# Exploring a minibinder against the protease Prp

The surface this binder covers is mostly helical, with small alanine and glycine residues set among larger hydrophobic ones and a few polar or charged groups. It belongs to the ribosomal processing cysteine protease Prp from Synergistales, and the 63-residue minibinder lays two helices across it. All structures and binding effects here are computed, and none has been tested by experiment.

Target sequence: MTEISVGLKDGKKVALVAAGHTGFSGRGSDVVCAGVSALVQALFYGFQEVLKEKGLRSAIDGEKTKMSLDWSACPSQAGDVIAETVIGSLKEIARVYPDHVRILEVHVNELDF

Starting binder sequence: MKDRIKELKKAIAELAKTNVPKFKEQKKKDGFSDEEIELAVEAYKGAFAQAYNILSEREAEAD

The predicted pose of the binder on its target:
Amino acid sequence: MTEISVGLKDGKKVALVAAGHTGFSGRGSDVVCAGVSALVQALFYGFQEVLKEKGLRSAIDGEKTKMSLDWSACPSQAGDVIAETVIGSLKEIARVYPDHVRILEVHVNELDF
Amino acid sequence: MKDRIKELKKAIAELAKTNVPKFKEQKKKDGFSDEEIELAVEAYKGAFAQAYNILSEREAEAD
């Protein structure tokens, strides 16, 4: 089970936390995990290497079970575009594979970075 | 805005080019079968392609 927590502030998506479960198993679940991983990597790379805004915060838990990105301090239209693209795609995966991917939208202050 | 979306598209394409081989190699090291690796790699590549295509739609919509 992969859990995606999306942080909201003033109705806008401003952060994302991706947490994987180590009990992830089965051949079908590898395919879902692969798609999720690509999308999360695209989001991080887009913010970190293309937009490069001051105030961007990112972290990877040393055990590779949690990745977080917080762009609340550096709002931009391009940032909104990549975030909407990736999160929308993740929501579609979660809709098709609800037993493998779960998406929660919460206020950014409630995120467990 | 169109220029920034174009930059994001290029970045996703380059990320896929760099990371698809790494992803495949990691699955081999993790002991997955050739069939499992093929399916996972296609899903991984497909997800990058989908994000790229959506950004292309958004680029065309940016006026």

## 1. Y44L

Q: What happens when Y44L replaces an aromatic residue in the binder's second helix with leucine?

A: The design ranks far worse than the start, and its position on the target becomes uncertain. Binder Tyr44 lies against target Ala34, Ser37, Ala38 and Gln41, and hydrogen-bonds to Gln41. Leucine has neither the broad ring nor the hydroxyl, which probably explains the loss.

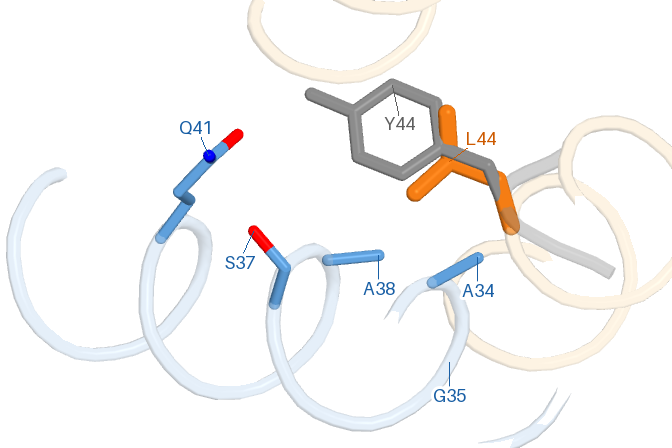
Y44L is overlaid on the earlier pose near target Ala34, Ser37, Ala38 and Gln41, with the old side chain gray, the new one orange and target residues blue. These views use one predicted model apiece and draw its polar contacts as dashes; only those that persist from model to model count as bonds in the text.

## 2. K17A

Q: How does K17A, which removes a charge from the first helix, fare?

A: It is computed to be favorable and gives the best design so far. Neither lysine nor alanine holds a lasting contact with the target here. Alanine's preference for helices might contribute, but the interface offers no explanation.

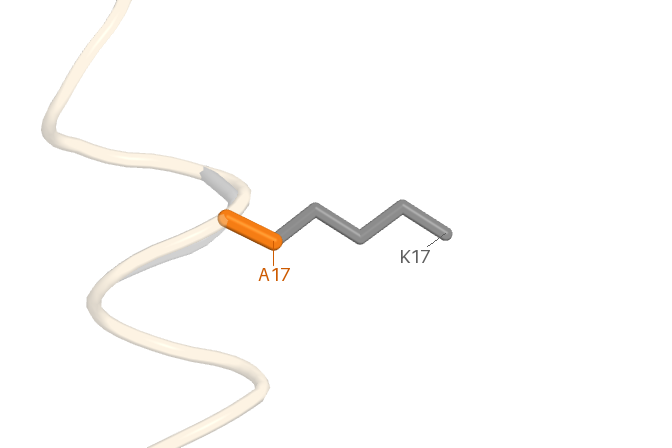
K17A is shown with no target residue close enough to draw.

## 3. M1L and K9R

Q: What comes of pairing M1L at the binder's N-terminus with K9R in its first helix?

A: The predicted effect is positive, and both mutations join K17A in the best design so far. Binder Leu1 keeps methionine's contacts with target Gln77 and Ala78 but gives up Val81, while target Ala78 trades binder Arg4 for Leu8. Position 9 has no stable target partner before or after. Because the mutations arrive together, neither can take the credit.

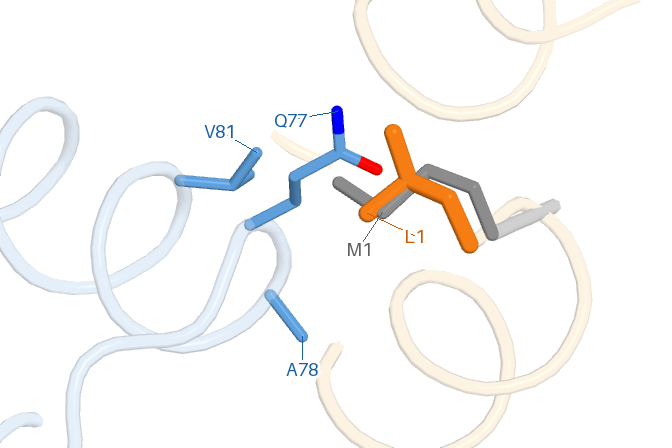
M1L is shown beside target Gln77, Ala78 and Val81.

## 4. L39E

Q: Does an acid in the second helix, introduced by L39E, make a difference?

A: The ranking is essentially unchanged, so leucine stays. Binder Leu39 only grazes target Val31, whereas glutamate forms a salt bridge with target Arg27. Exposed ion pairs compete with water, which may be why this one adds so little.

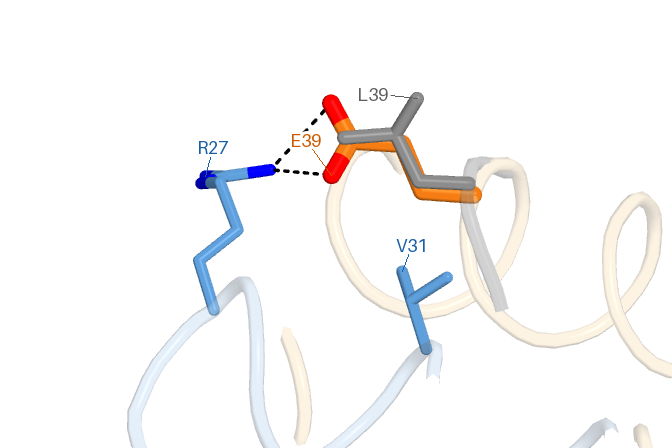
L39E is shown with target Arg27 and Val31.

## 5. R4E

Q: What follows when R4E reverses a charge in the first helix?

A: Predicted affinity falls sharply. Binder Arg4 rests on target Leu51 and hydrogen-bonds to its backbone, while glutamate touches Ala78 instead. Elsewhere, binder Leu55 loses target Ile82 and binder Gln50 meets target Ser89. Glutamate cannot donate a hydrogen bond to a backbone carbonyl, and nearby target Glu53 may repel it.

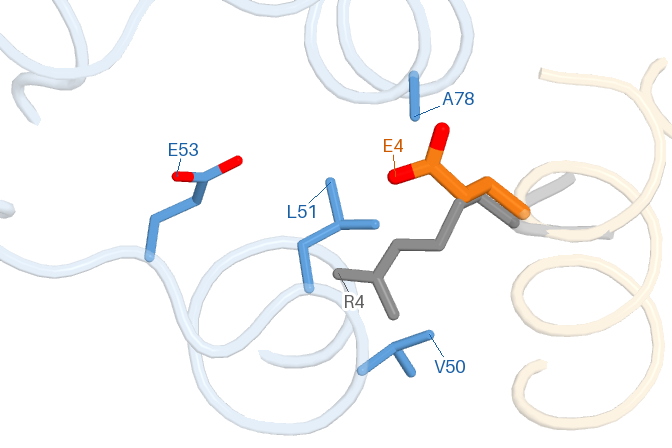
R4E is shown among target Val50, Leu51, Glu53 and Ala78.

## 6. A43V

Q: How does the binder respond to A43V, a modest enlargement in the second helix?

A: This design ranks worse than the best design so far. Valine keeps alanine's contact with target Val31, and binder Leu39 now settles against that residue too. Despite the added contact, a branched side chain may be awkward so close to the target helix.

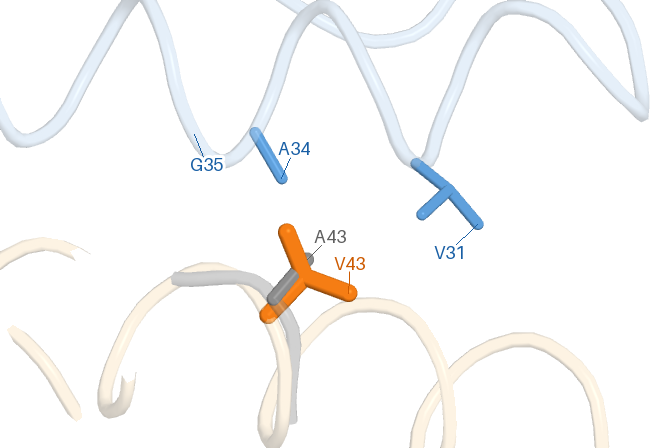
A43V is shown next to target Val31, Ala34 and Gly35.

## 7. Y52D

Q: What does Y52D do by exchanging a ring for a short acid in the second helix?

A: It is computed to be strongly unfavorable. Neither residue contacts the target consistently, yet binder Leu8 loses target Ala78 and binder Tyr44 no longer packs against target Gln41. The effect seems indirect: Tyr52 may support the binder's own fold, and aspartate is a poor helix former.

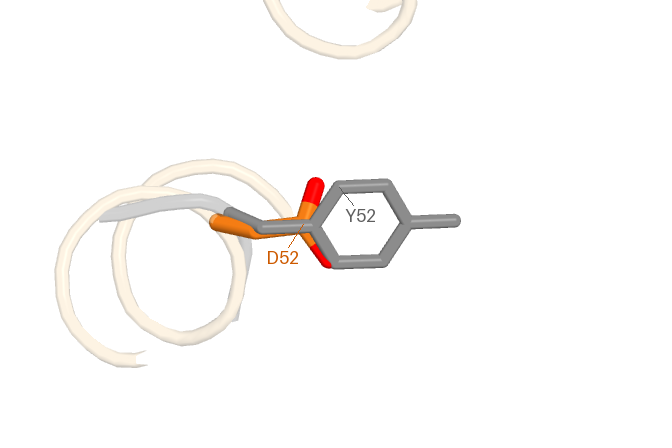
Y52D is shown with no target residue within drawing range.

## 8. L39F

Q: How does L39F, placing an aromatic ring in the second helix, compare?

A: The predicted effect is strongly negative. Where binder Leu39 brushes target Val31, phenylalanine leans on target Arg27, and binder Phe32 loses its contact with target Asp30. Since flexible glutamate is tolerated here, the rigid ring may be disturbing this edge of the interface.

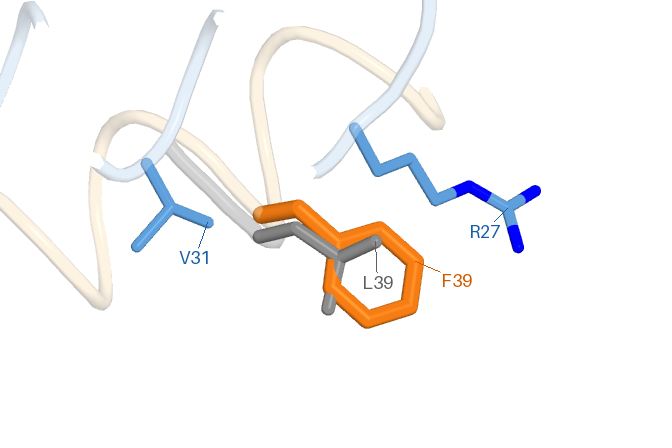
L39F is shown with target Arg27 and Val31.

## 9. A11Q

Q: What is the result of A11Q, which puts a longer, polar residue in the first helix?

A: The design ranks much worse, and no reliable bound arrangement emerges. Binder Ala11 sits against target Tyr45. A methyl group suits close packing on that ring, and glutamine probably needs more room than the site offers.

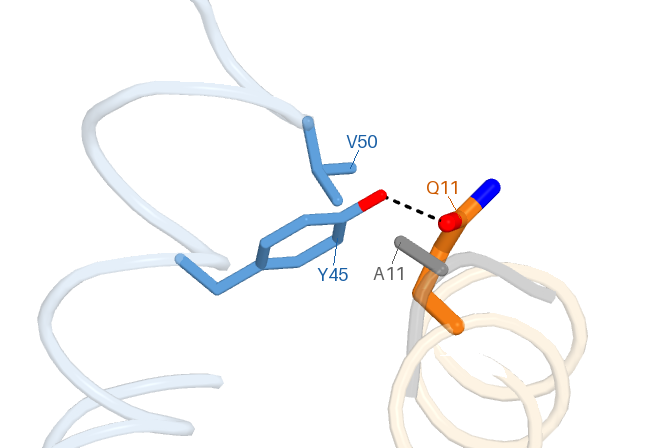
A11Q is shown near target Tyr45 and Val50.

## 10. A51V

Q: How does A51V, adding two methyl groups in the second helix, turn out?

A: Predicted affinity rises, making this the best design so far. Binder Ala51 scarcely reaches target Leu39 and Thr85, while valine packs against Thr85. It plausibly fills spare space, outweighing the contacts lost between binder Leu15 and target Gln41 and between binder Leu55 and target Thr85.

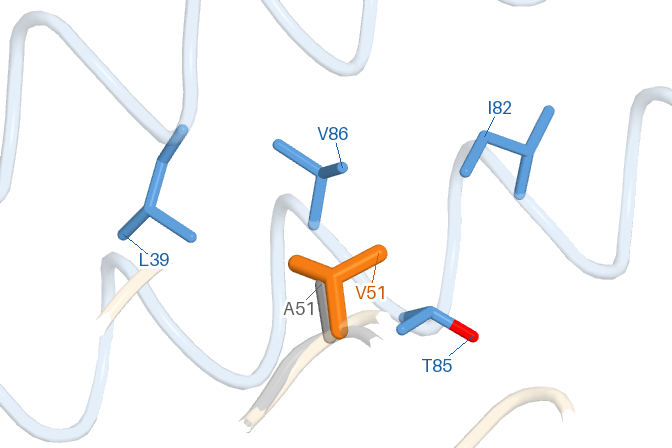
A51V is shown among target Leu39, Ile82, Thr85 and Val86.

## 11. A43S

Q: What changes when A43S adds a hydroxyl to the second helix?

A: The predicted effect is neutral, and alanine is retained. Serine preserves the packing on target Val31 and adds hydrogen bonds to the backbone of target Val31 and Gly35. These may only repay the cost of taking the hydroxyl out of water. Together with the valine result, this suggests that small size matters most here.

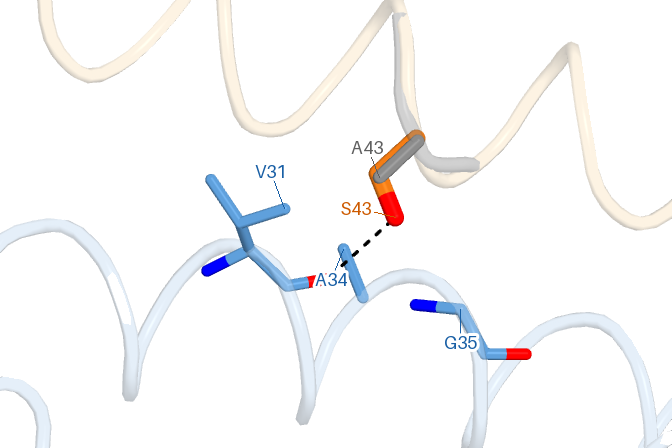
A43S is shown next to target Val31, Ala34 and Gly35.

## 12. L8H and A47I

Q: What happens with a mutation in each helix, L8H and A47I?

A: The pair is computed to be highly unfavorable, leaving the binder's placement unresolved. Binder Leu8 ordinarily nestles among target Gly46, Val50, Leu51, Ala78 and Ile82, while binder Ala47 meets target Gly35 and Leu39. Histidine could be too polar for the first site and isoleucine too large for the second, but this design cannot separate them.

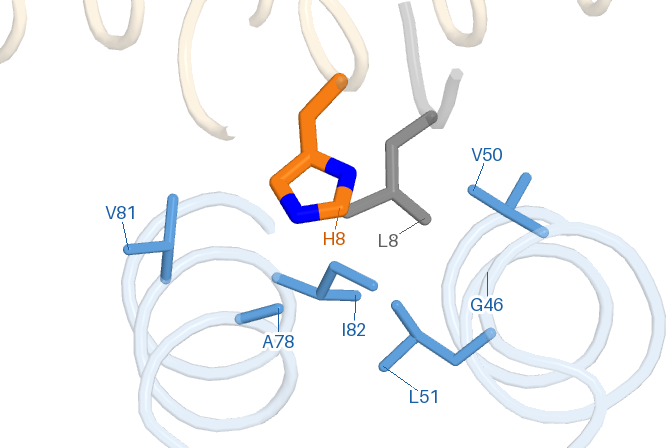
L8H is shown among target Gly46, Val50, Leu51, Ala78, Val81 and Ile82.

## 13. F23L

Q: How does F23L, a smaller hydrophobic residue in the first helix, perform?

A: It ranks about level with the best design so far and is not adopted. Leucine gives up phenylalanine's contact with target Ala34. Meanwhile, binder Leu15 regains target Gln41 and binder Lys27 forms a salt bridge with target Asp30, which may compensate.

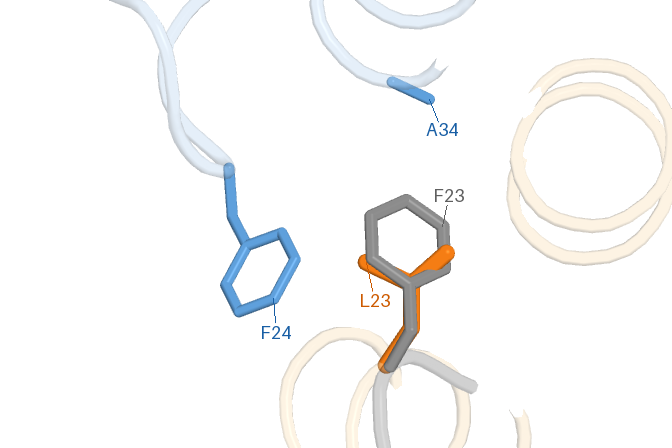
F23L is shown with target Phe24 and Ala34.

## 14. N19Q

Q: What is the effect of lengthening an amide in the first helix with N19Q?

A: Predicted affinity holds roughly steady, so asparagine remains. Both amides hydrogen-bond to target Gln41, although binder Tyr44 stops packing on that residue in the variant. Either length appears able to serve this polar partner.

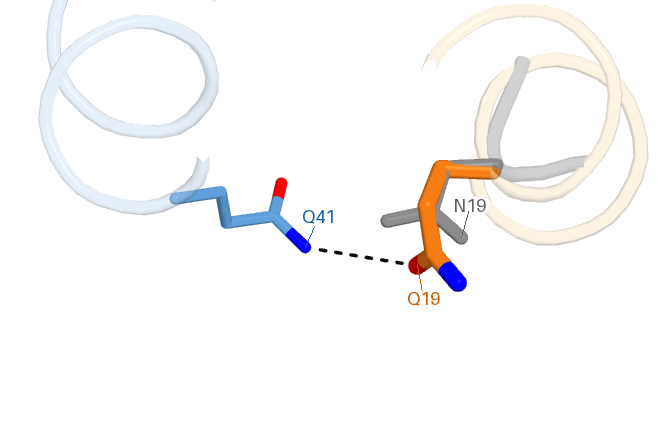
N19Q is shown beside target Gln41.

## 15. L8N

Q: What does L8N, a polar residue of similar size in the first helix, bring about?

A: Predicted affinity drops steeply, and the model finds no dependable way to seat the binder. Binder Leu8 fills the largely nonpolar pocket lined by target Val50, Leu51 and Ile82, where an amide would probably lack hydrogen-bond partners. This makes histidine a plausible culprit in design 12, without clearing A47I.

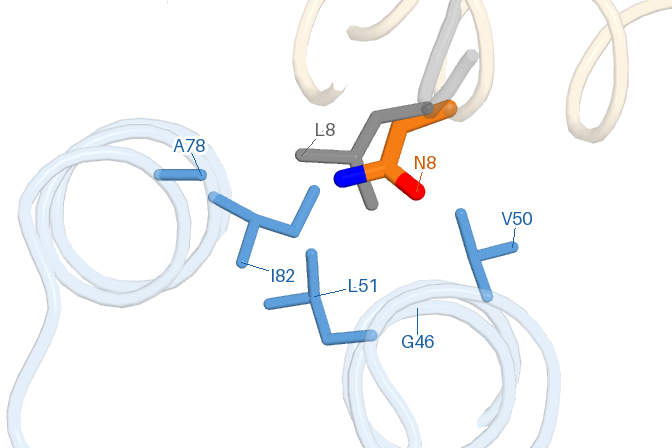
L8N is overlaid on the earlier pose among target Gly46, Val50, Leu51, Ala78 and Ile82.

## 16. A40I

Q: How does A40I, adding bulk to the second helix, rank?

A: It ranks about the same and is not carried forward. Binder Ala40 lightly touches target Asp30 and Ala34. Isoleucine packs against Asp30, but binder Tyr44 loses target Ser37. There seems to be room here, though an acidic neighbor offers a hydrophobic group little reward.

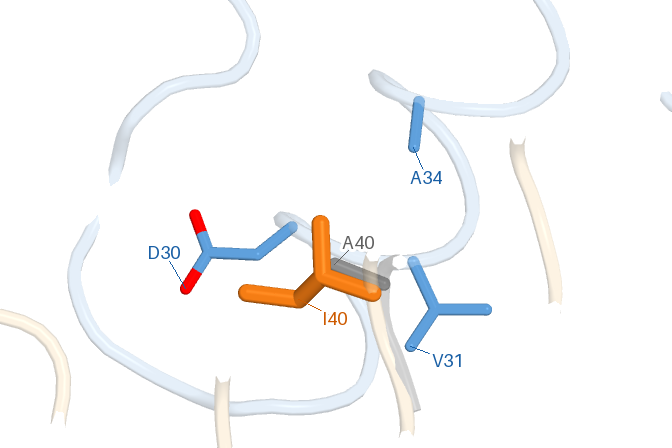
A40I is shown near target Asp30, Val31 and Ala34.

## 17. L15I

Q: What happens when L15I moves a side-chain branch in the first helix closer to the backbone?

A: The predicted effect is negative, and leucine is kept. Both isomers lie against target Tyr45, and binder Phe48 even gains a contact with target Ala42. The contacts do not account for the decline, though isoleucine's lower helix preference might.

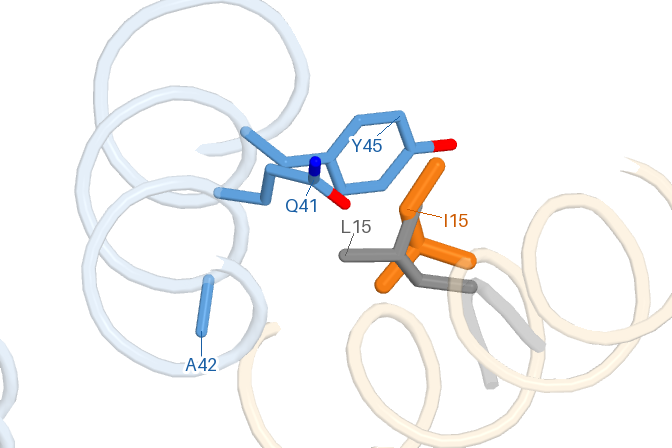
L15I is shown with target Gln41, Ala42 and Tyr45.

## What this target wants

The best design overall is design 10, which carries M1L, K9R, K17A and A51V. It ranks far better than the start, and its interface is modeled with confidence.

Final binder sequence: LKDRIKELRKAIAELAATNVPKFKEQKKKDGFSDEEIELAVEAYKGAFAQVYNILSEREAEAD

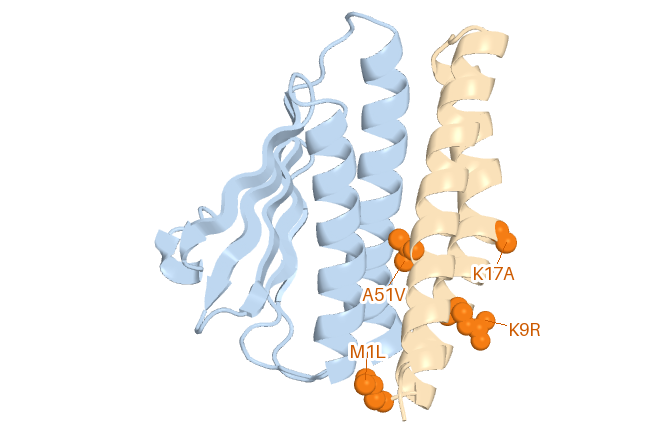
The final complex is shown with the target pale blue, the binder pale orange and the side chains that differ from the start as orange spheres.

The predictions favor a hydrophobic leucine at binder position 8, in the pocket around target Val50, Leu51 and Ile82, and tyrosine at 44, spanning target Ala34 to Gln41. They also favor arginine at binder position 4, which in the final model bonds to the backbone of target Leu51 and pairs with target Glu53.

Elsewhere, the preferred size depends on the site. The models favor binder Ala11 and Leu15 against target Tyr45, alanine or serine at binder position 43 beside target Val31, and binder Val51 against target Thr85. Either amide at binder position 19 suits target Gln41.

The predictions argue against polar residues at binder position 8, acids at 4 or 52, leucine at 44, isoleucine at 15, and the bulkier replacements tried at 11, 39 and 43. Added salt bridges or hydrogen bonds do not by themselves ensure better predicted binding, and residues away from the target, such as binder Ala17 and Tyr52, can still matter.